Engineer: What surface does this nanobody cover?

Analyst: A patch of a thioredoxin family protein from Gudongella, where a hydrophobic loop lies among helices and strands. All structures and binding effects here are computational predictions, not experimental measurements.

Engineer: The target sequence is: MEESRIFWIKDQTELDEFSARGRFILYFSSKGCNVCHSVFPKLIQLLKDHPIDIGRIDVDDSKKLAGQSLIFSIPTIIIFDEGREIHRESRFIDFLGLERLFSIMFQ

The starting nanobody, numbered sequentially rather than by an antibody scheme, is: DVQLQESGGGSVQAGGSLTLSCTASGLLISRNPMGWYRQAPGKERELIATIGVAGNTDYKDSVQGRFIITRDNTGDNTKSTVTLQMNRLKPEDTAVYYCNTGNILTGTNTWGQGTRVTVSS

Predicted starting complex, target first:
């Protein structure tokens, strides 16, 4: 049984390598973000039945990637399927909606 | 072949409203996240509003509640628009406004010429 793997992504090269897997999640956060620390475990728990690899990006360490992703609120969760962004949420994460979305993605 | 074209800029008195539009030839606005940026004289370009593929929006604090980003997804993927409705404009909103896609998988850095907004007191 597969489990979600977590990768830290620092630059475009690492992002390109990571994104080759067509289905993945990007998680934008920062070290000083207390909400980010509480949201991430909830995301992991939600993915227990539907494992998806997660690329973590620190917005203070990787400002260019954050800018290219249109990020100015954290945490931000961006979901990719078939090489396309299909969903994103920032700050106030709707976990019920995410649960429904993941269920649909794995049908 | 991605070409972004901003329009709708102009001069307006403080308290007024303007609507900016972003259109793209060959770019499928409806399938990518989009953002509005602005650049005031002597300042860096700043992101001010975003709209995701699913329609989720976010705003910089300085424009929250005054600006509204929307997208026209008419089902005709050959022509799509993103709109920025700007209300209760302040002199501090004076800038050149740009739109761009947030398609991180391309790494693109292509910008249009922008549209100038001038807000007089």

In CDR3, Ile104 rests against the target's Leu15 and Phe80. I need a binder at least as good as the parent sequence, meaning the best so far. Does glutamine in place of Ile104 clear that bar?

Analyst: No, it is predicted to fall short. No reliable pose emerges, but a polar amide plausibly suits those hydrophobic partners less well.

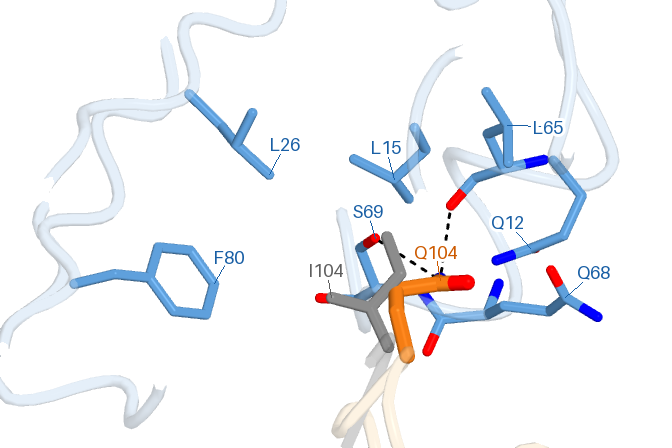
Glutamine (orange) in place of Ile104 (gray), with target residues including Leu15 and Phe80 in blue. In every panel, a dashed line is a polar contact in that particular model; the text counts only contacts that most of the models share.

Engineer: In CDR2, Thr50 contacts target Leu70 and Phe72. How does methionine in its place compare?

Analyst: Predicted binding is about the same, so the parent sequence stays. Methionine keeps target Leu70 and exchanges Phe72 for Arg88, apparently an even trade.

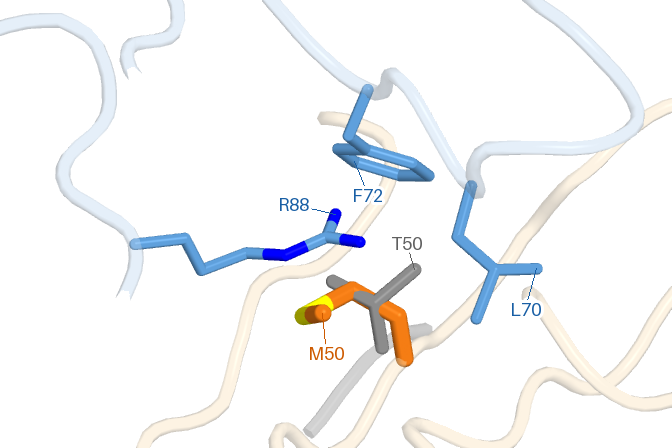
Methionine in place of Thr50, with target Leu70, Phe72 and Arg88.

Engineer: Binder Asp58 lies against target Phe72 and hydrogen-bonds to Ser73. Can I order leucine in its place without losing binding?

Analyst: No, predicted binding drops. The pose is uncertain, but leucine's side chain cannot make that hydrogen bond, which may explain the loss.

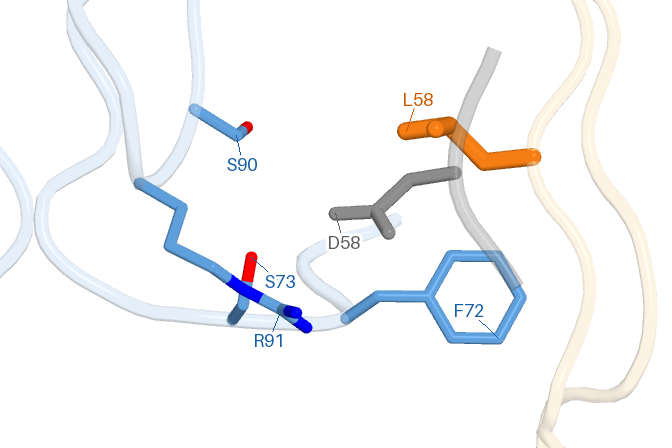
Leucine in place of Asp58, with target Phe72 and Ser73.

Engineer: In CDR1, Gly35 grazes target Leu70. Does glutamate in its place at least match the parent sequence?

Analyst: No, it is predicted to fall far short, with no dependable pose. There is probably little room for a charged side chain beside that leucine.

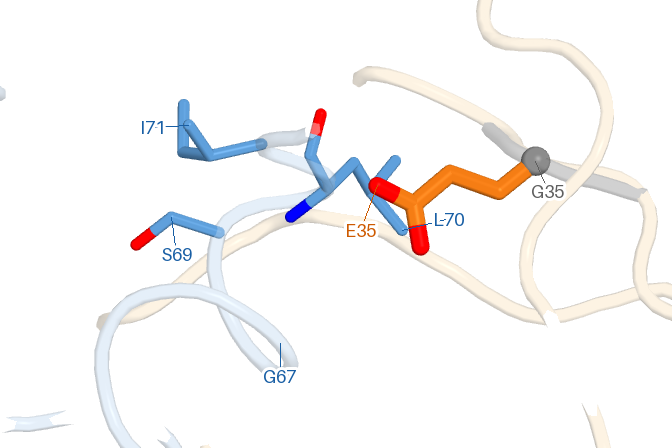
Glutamate in place of Gly35, overlaid on the earlier pose, with target Leu70 and Ile71.

Engineer: How does a variant bind with threonine in place of Leu28, leucine in place of Arg31 and serine in place of Met34? Binder Leu28 has no stable contact, Arg31 sits near target Arg84, and Met34 brushes target Leu70.

Analyst: About like the parent sequence, by prediction, so none is kept. Binder Leu31 removes a like-charge pairing and Asp61 gains a salt bridge to target Arg91, without evident net benefit.

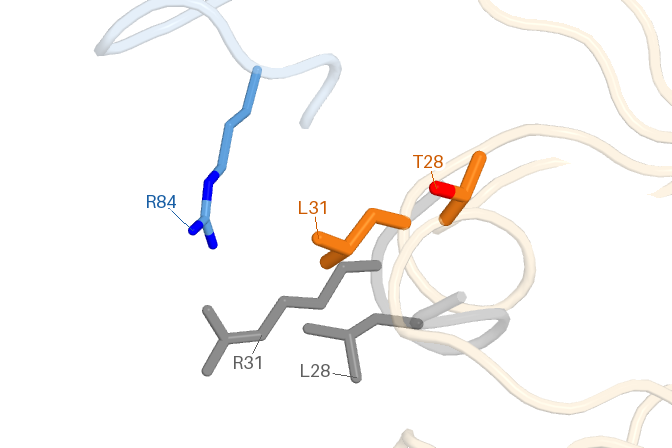
Leucine in place of Arg31 and threonine in place of Leu28, with target Arg84.

Engineer: Binder Thr106 makes no lasting contact. Is leucine in its place safe to order?

Analyst: Yes, binding is expected to improve, and this becomes the parent sequence. Leucine makes no lasting contact either, but binder Ile104 and Gly107 engage target Gln68, and binder Asp61 pairs with target Arg91. The effect may be indirect, through the shape of CDR3.

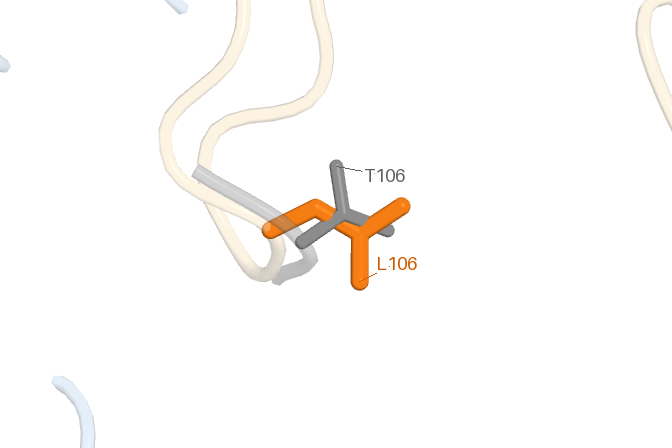
Leucine in place of Thr106, with no target residue close enough to draw.

Engineer: Binder Gly52 lightly touches target Glu85 and Arg88. Does phenylalanine in its place meet my bar?

Analyst: No, computed binding is weaker. The ring reaches target Arg88, but binder Pro33 loses that residue and binder Tyr37 loses target Leu70. The bulk seems to displace neighbouring contacts.

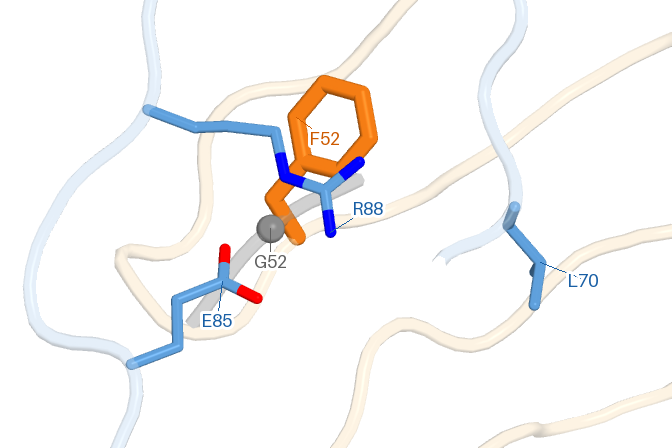
Phenylalanine in place of Gly52, with target Leu70, Glu85 and Arg88.

Engineer: Back to binder Asp58 and its target partners, Phe72 and Ser73. How does proline in its place bind?

Analyst: Far more weakly, the prediction says, and without a trustworthy pose. Like leucine, proline cannot supply the hydrogen bond, and it may also distort the backbone.

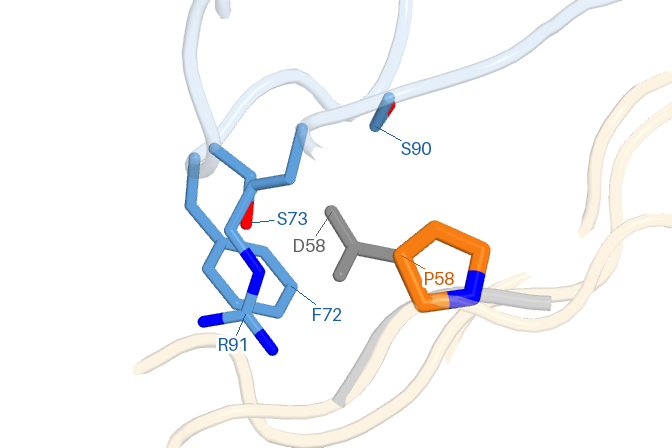
Proline in place of Asp58, overlaid on the earlier pose, with target Phe72 and Ser73.

Engineer: The backbone of binder Gly107 hydrogen-bonds to target Gln68. Can I safely order methionine in its place?

Analyst: No, expected binding drops sharply. Methionine only skims target Asp16, the bond disappears, and binder Ile104 loses its backbone bond to target Gln12. Glycine may permit a turn that methionine disfavors.

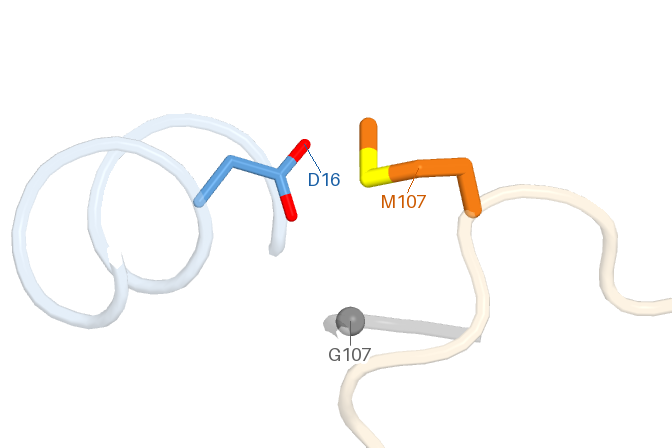
Methionine in place of Gly107, with the old binder overlaid on the new pose beside target Asp16.

Engineer: Consider serine in place of Gly102, glutamine in place of Asn103 and threonine in place of Ile104. The first two originals brush target Gln68. Ile104 contacts target Leu15, Leu26, Leu65 and Gln68, and its backbone bonds to Gln12. Does this variant clear the bar?

Analyst: Yes, it is predicted to roughly match the parent sequence, which stays. Binder Ser102 bonds to the target's Gln68 backbone and touches Leu70, Thr104 meets target Ser69, and binder Leu105 takes over target Gln12 and Leu15. That rearrangement may offset losing the isoleucine.

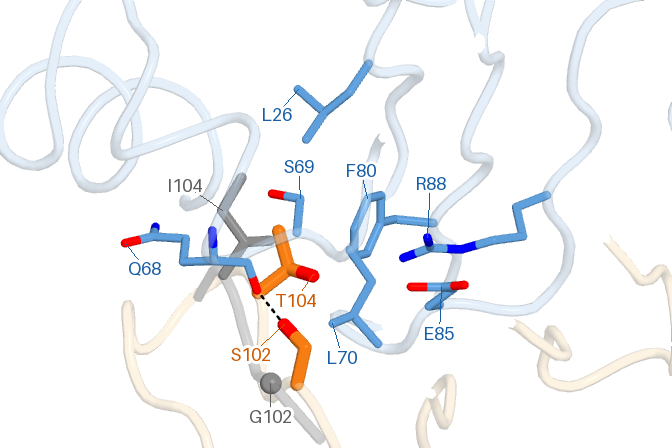
Threonine in place of Ile104 and serine in place of Gly102, with target Gln68, Ser69 and Leu70.

Engineer: Binder Asn109 bonds to the target's Gly67 backbone and lies against Gln68. How does glycine in its place compare?

Analyst: Modelled binding is much weaker. Glycine holds neither contact, and binder Asp58 and Asp61 lose their polar links too, suggesting that asparagine steadies the wider interface.

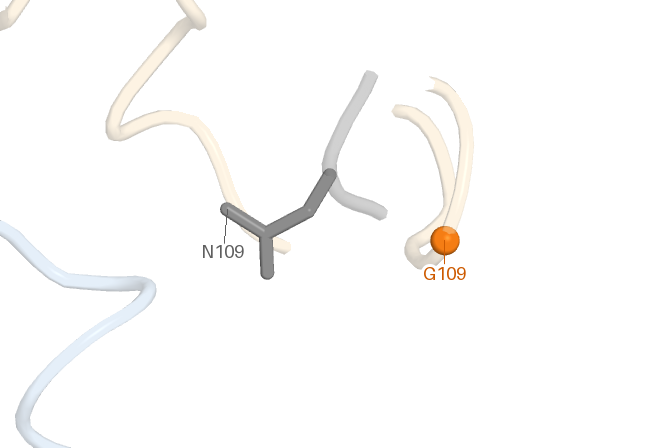
Glycine in place of Asn109, with the old binder overlaid on the new pose and no target residue close enough to draw.

Engineer: Binder Val53 leans on target Glu85. Can I order proline in its place without worry?

Analyst: Yes, predicted binding improves, and the mutation joins the parent sequence. Proline keeps that contact, while binder Pro33 gains target Ser69. The ring may stiffen CDR2 in a useful shape.

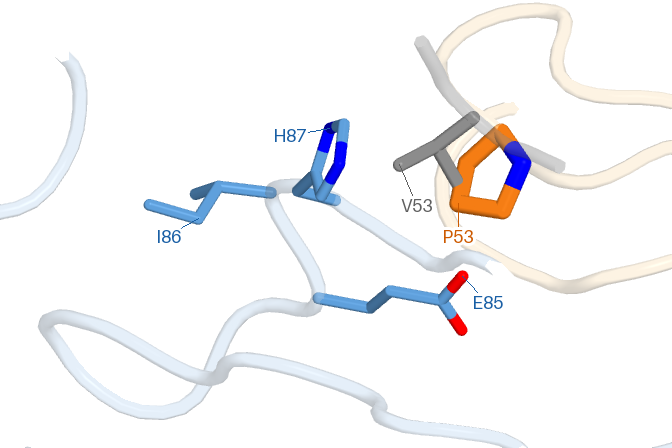
Proline in place of Val53, with target Glu85, Ile86 and His87.

Engineer: Take lysine in place of Pro53, lysine in place of Tyr59 and isoleucine in place of Leu105. The originals respectively touch target Glu85, graze Phe72 and Arg91, and contact Phe80. Is this at least as good?

Analyst: No, it is computed to be far worse. Binder Lys53 shifts to target Ile86, and the other two keep their partners, but binder Leu47 loses target Leu70 and Thr50 loses target Phe72. Losing proline's rigidity could contribute, though no mutation is isolated.

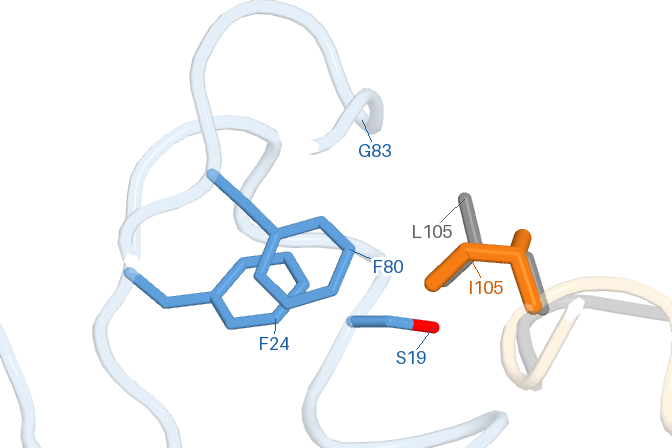
Isoleucine in place of Leu105, with target Phe24, Phe80 and Gly83.

Engineer: What about isoleucine in place of Pro33, histidine in place of Thr108 and leucine in place of Asn109? Pro33 contacts target Ser69, Leu70 and Arg88, Thr108 brushes target Gln68, and Asn109 holds target Gly67 and Gln68.

Analyst: Predicted binding is far weaker, with no settled pose. Losing asparagine's hydrogen bond would fit the glycine variant at that position, but any of these mutations could contribute.

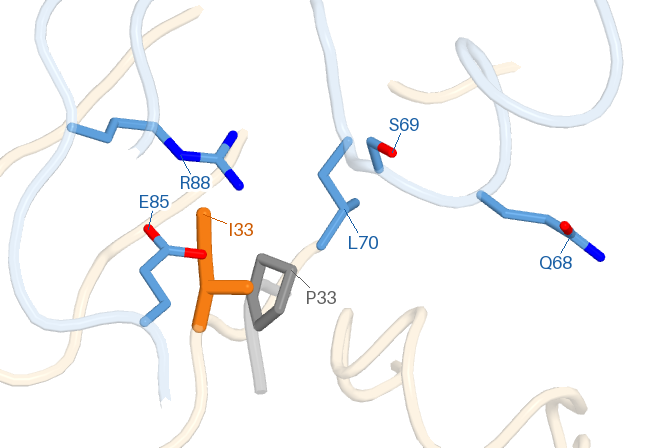
Isoleucine in place of Pro33, with target Ser69, Leu70 and Arg88.

Engineer: Binder Leu105 sits against target Phe80. Is serine in its place a safe order?

Analyst: No, a large drop is predicted. Serine finds no stable partner, and binder Pro33 loses target Ser69 and Leu70. A small polar group probably cannot replace leucine against an aromatic ring.

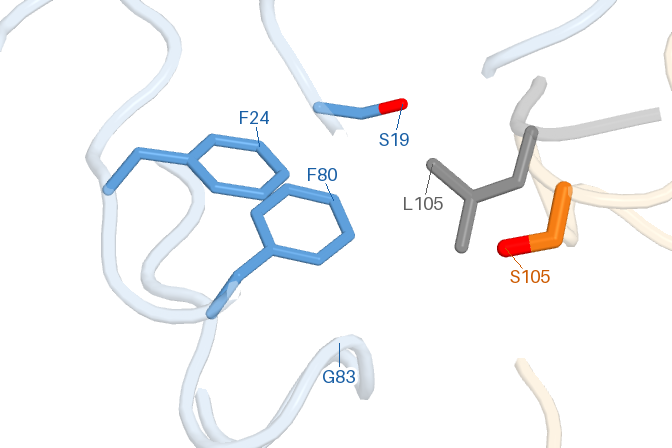
Serine in place of Leu105, with target Phe24 and Phe80.

Engineer: Take glycine in place of Leu28, serine in place of Gly52 and isoleucine in place of Thr57. Of these binder residues, Gly52 grazes target Glu85 and Arg88, and the others have no persistent contact. Does this clear the bar?

Analyst: Yes, it is predicted to surpass the parent sequence, and replaces it. Binder Ser52 rests against target Arg88, which binder Pro33 releases. Serine may fit where phenylalanine crowds, but the credit cannot be divided among the mutations.

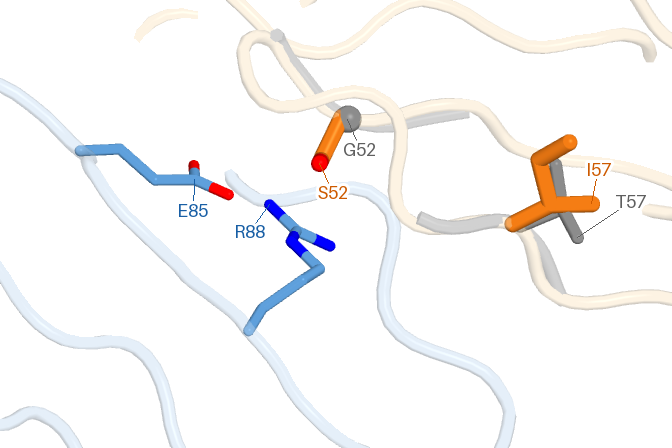
Serine in place of Gly52 and isoleucine in place of Thr57, with target Glu85 and Arg88.

Engineer: How does a variant bind with leucine in place of Ile29, phenylalanine in place of Ser52 and valine in place of Pro53? Ile29 has no regular partner, Ser52 touches target Arg88, and Pro53 touches target Glu85.

Analyst: Much more weakly, by prediction. Phenylalanine still meets target Arg88, but valine scarcely reaches Glu85, and binder Pro33, Tyr37 and Thr50 lose contacts with target Ser69, Leu70 and Phe72, respectively. Crowding and lost rigidity would both fit the earlier variants.

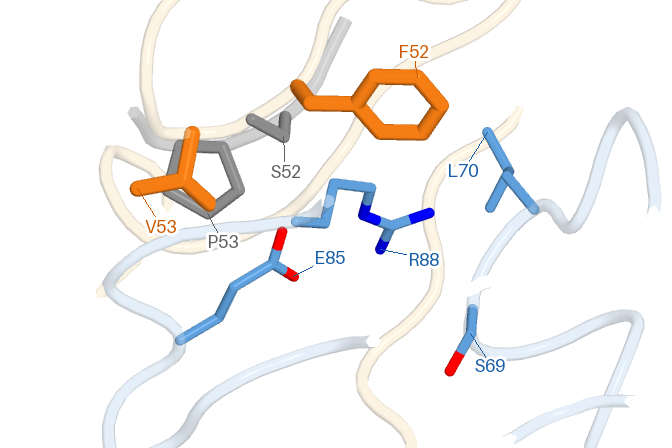
Phenylalanine in place of Ser52 and valine in place of Pro53, with target Ser69, Leu70, Glu85 and Arg88.

Engineer: Which design is best overall?

Analyst: The one carrying Gly28, Ser52, Pro53, Ile57 and Leu106, predicted to bind far better than the start. Its sequence is: DVQLQESGGGSVQAGGSLTLSCTASGLGISRNPMGWYRQAPGKERELIATISPAGNIDYKDSVQGRFIITRDNTGDNTKSTVTLQMNRLKPEDTAVYYCNTGNILLGTNTWGQGTRVTVSS

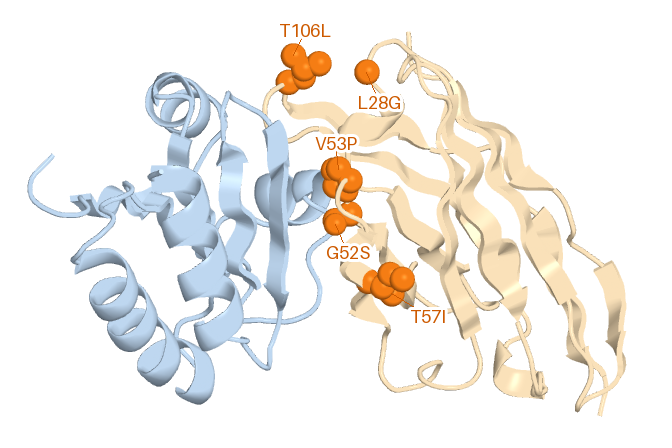
The final complex, with the target pale blue, the binder pale orange and side chains that differ from the start as orange spheres.

Engineer: So what does this target want from a binder?

Analyst: The predictions favor covering target Leu70 and Phe72 with the nonpolar surfaces of binder Pro33, Tyr37, Leu47 and Thr50. In CDR3 they favor hydrophobic side chains, with Ile104 against target Leu15, Leu26 and Leu65, and Leu105 against target Phe80, although threonine at 104 is tolerated alongside neighbouring mutations. Polar links complete the interface: binder Asp58 to target Ser73, Asn109 to the target's Gly67 backbone, Asn56 to the target's Arg88 backbone, and Asp61 to target Arg91.

Loop shape appears to matter too, since the predictions favor binder Pro53, Leu106 and Gly107, and a small residue at 52. They argue against glutamate at binder position 35, an aromatic ring at 52, a small polar residue at 105, and giving up the hydrogen-bonding side chains at 58 and 109.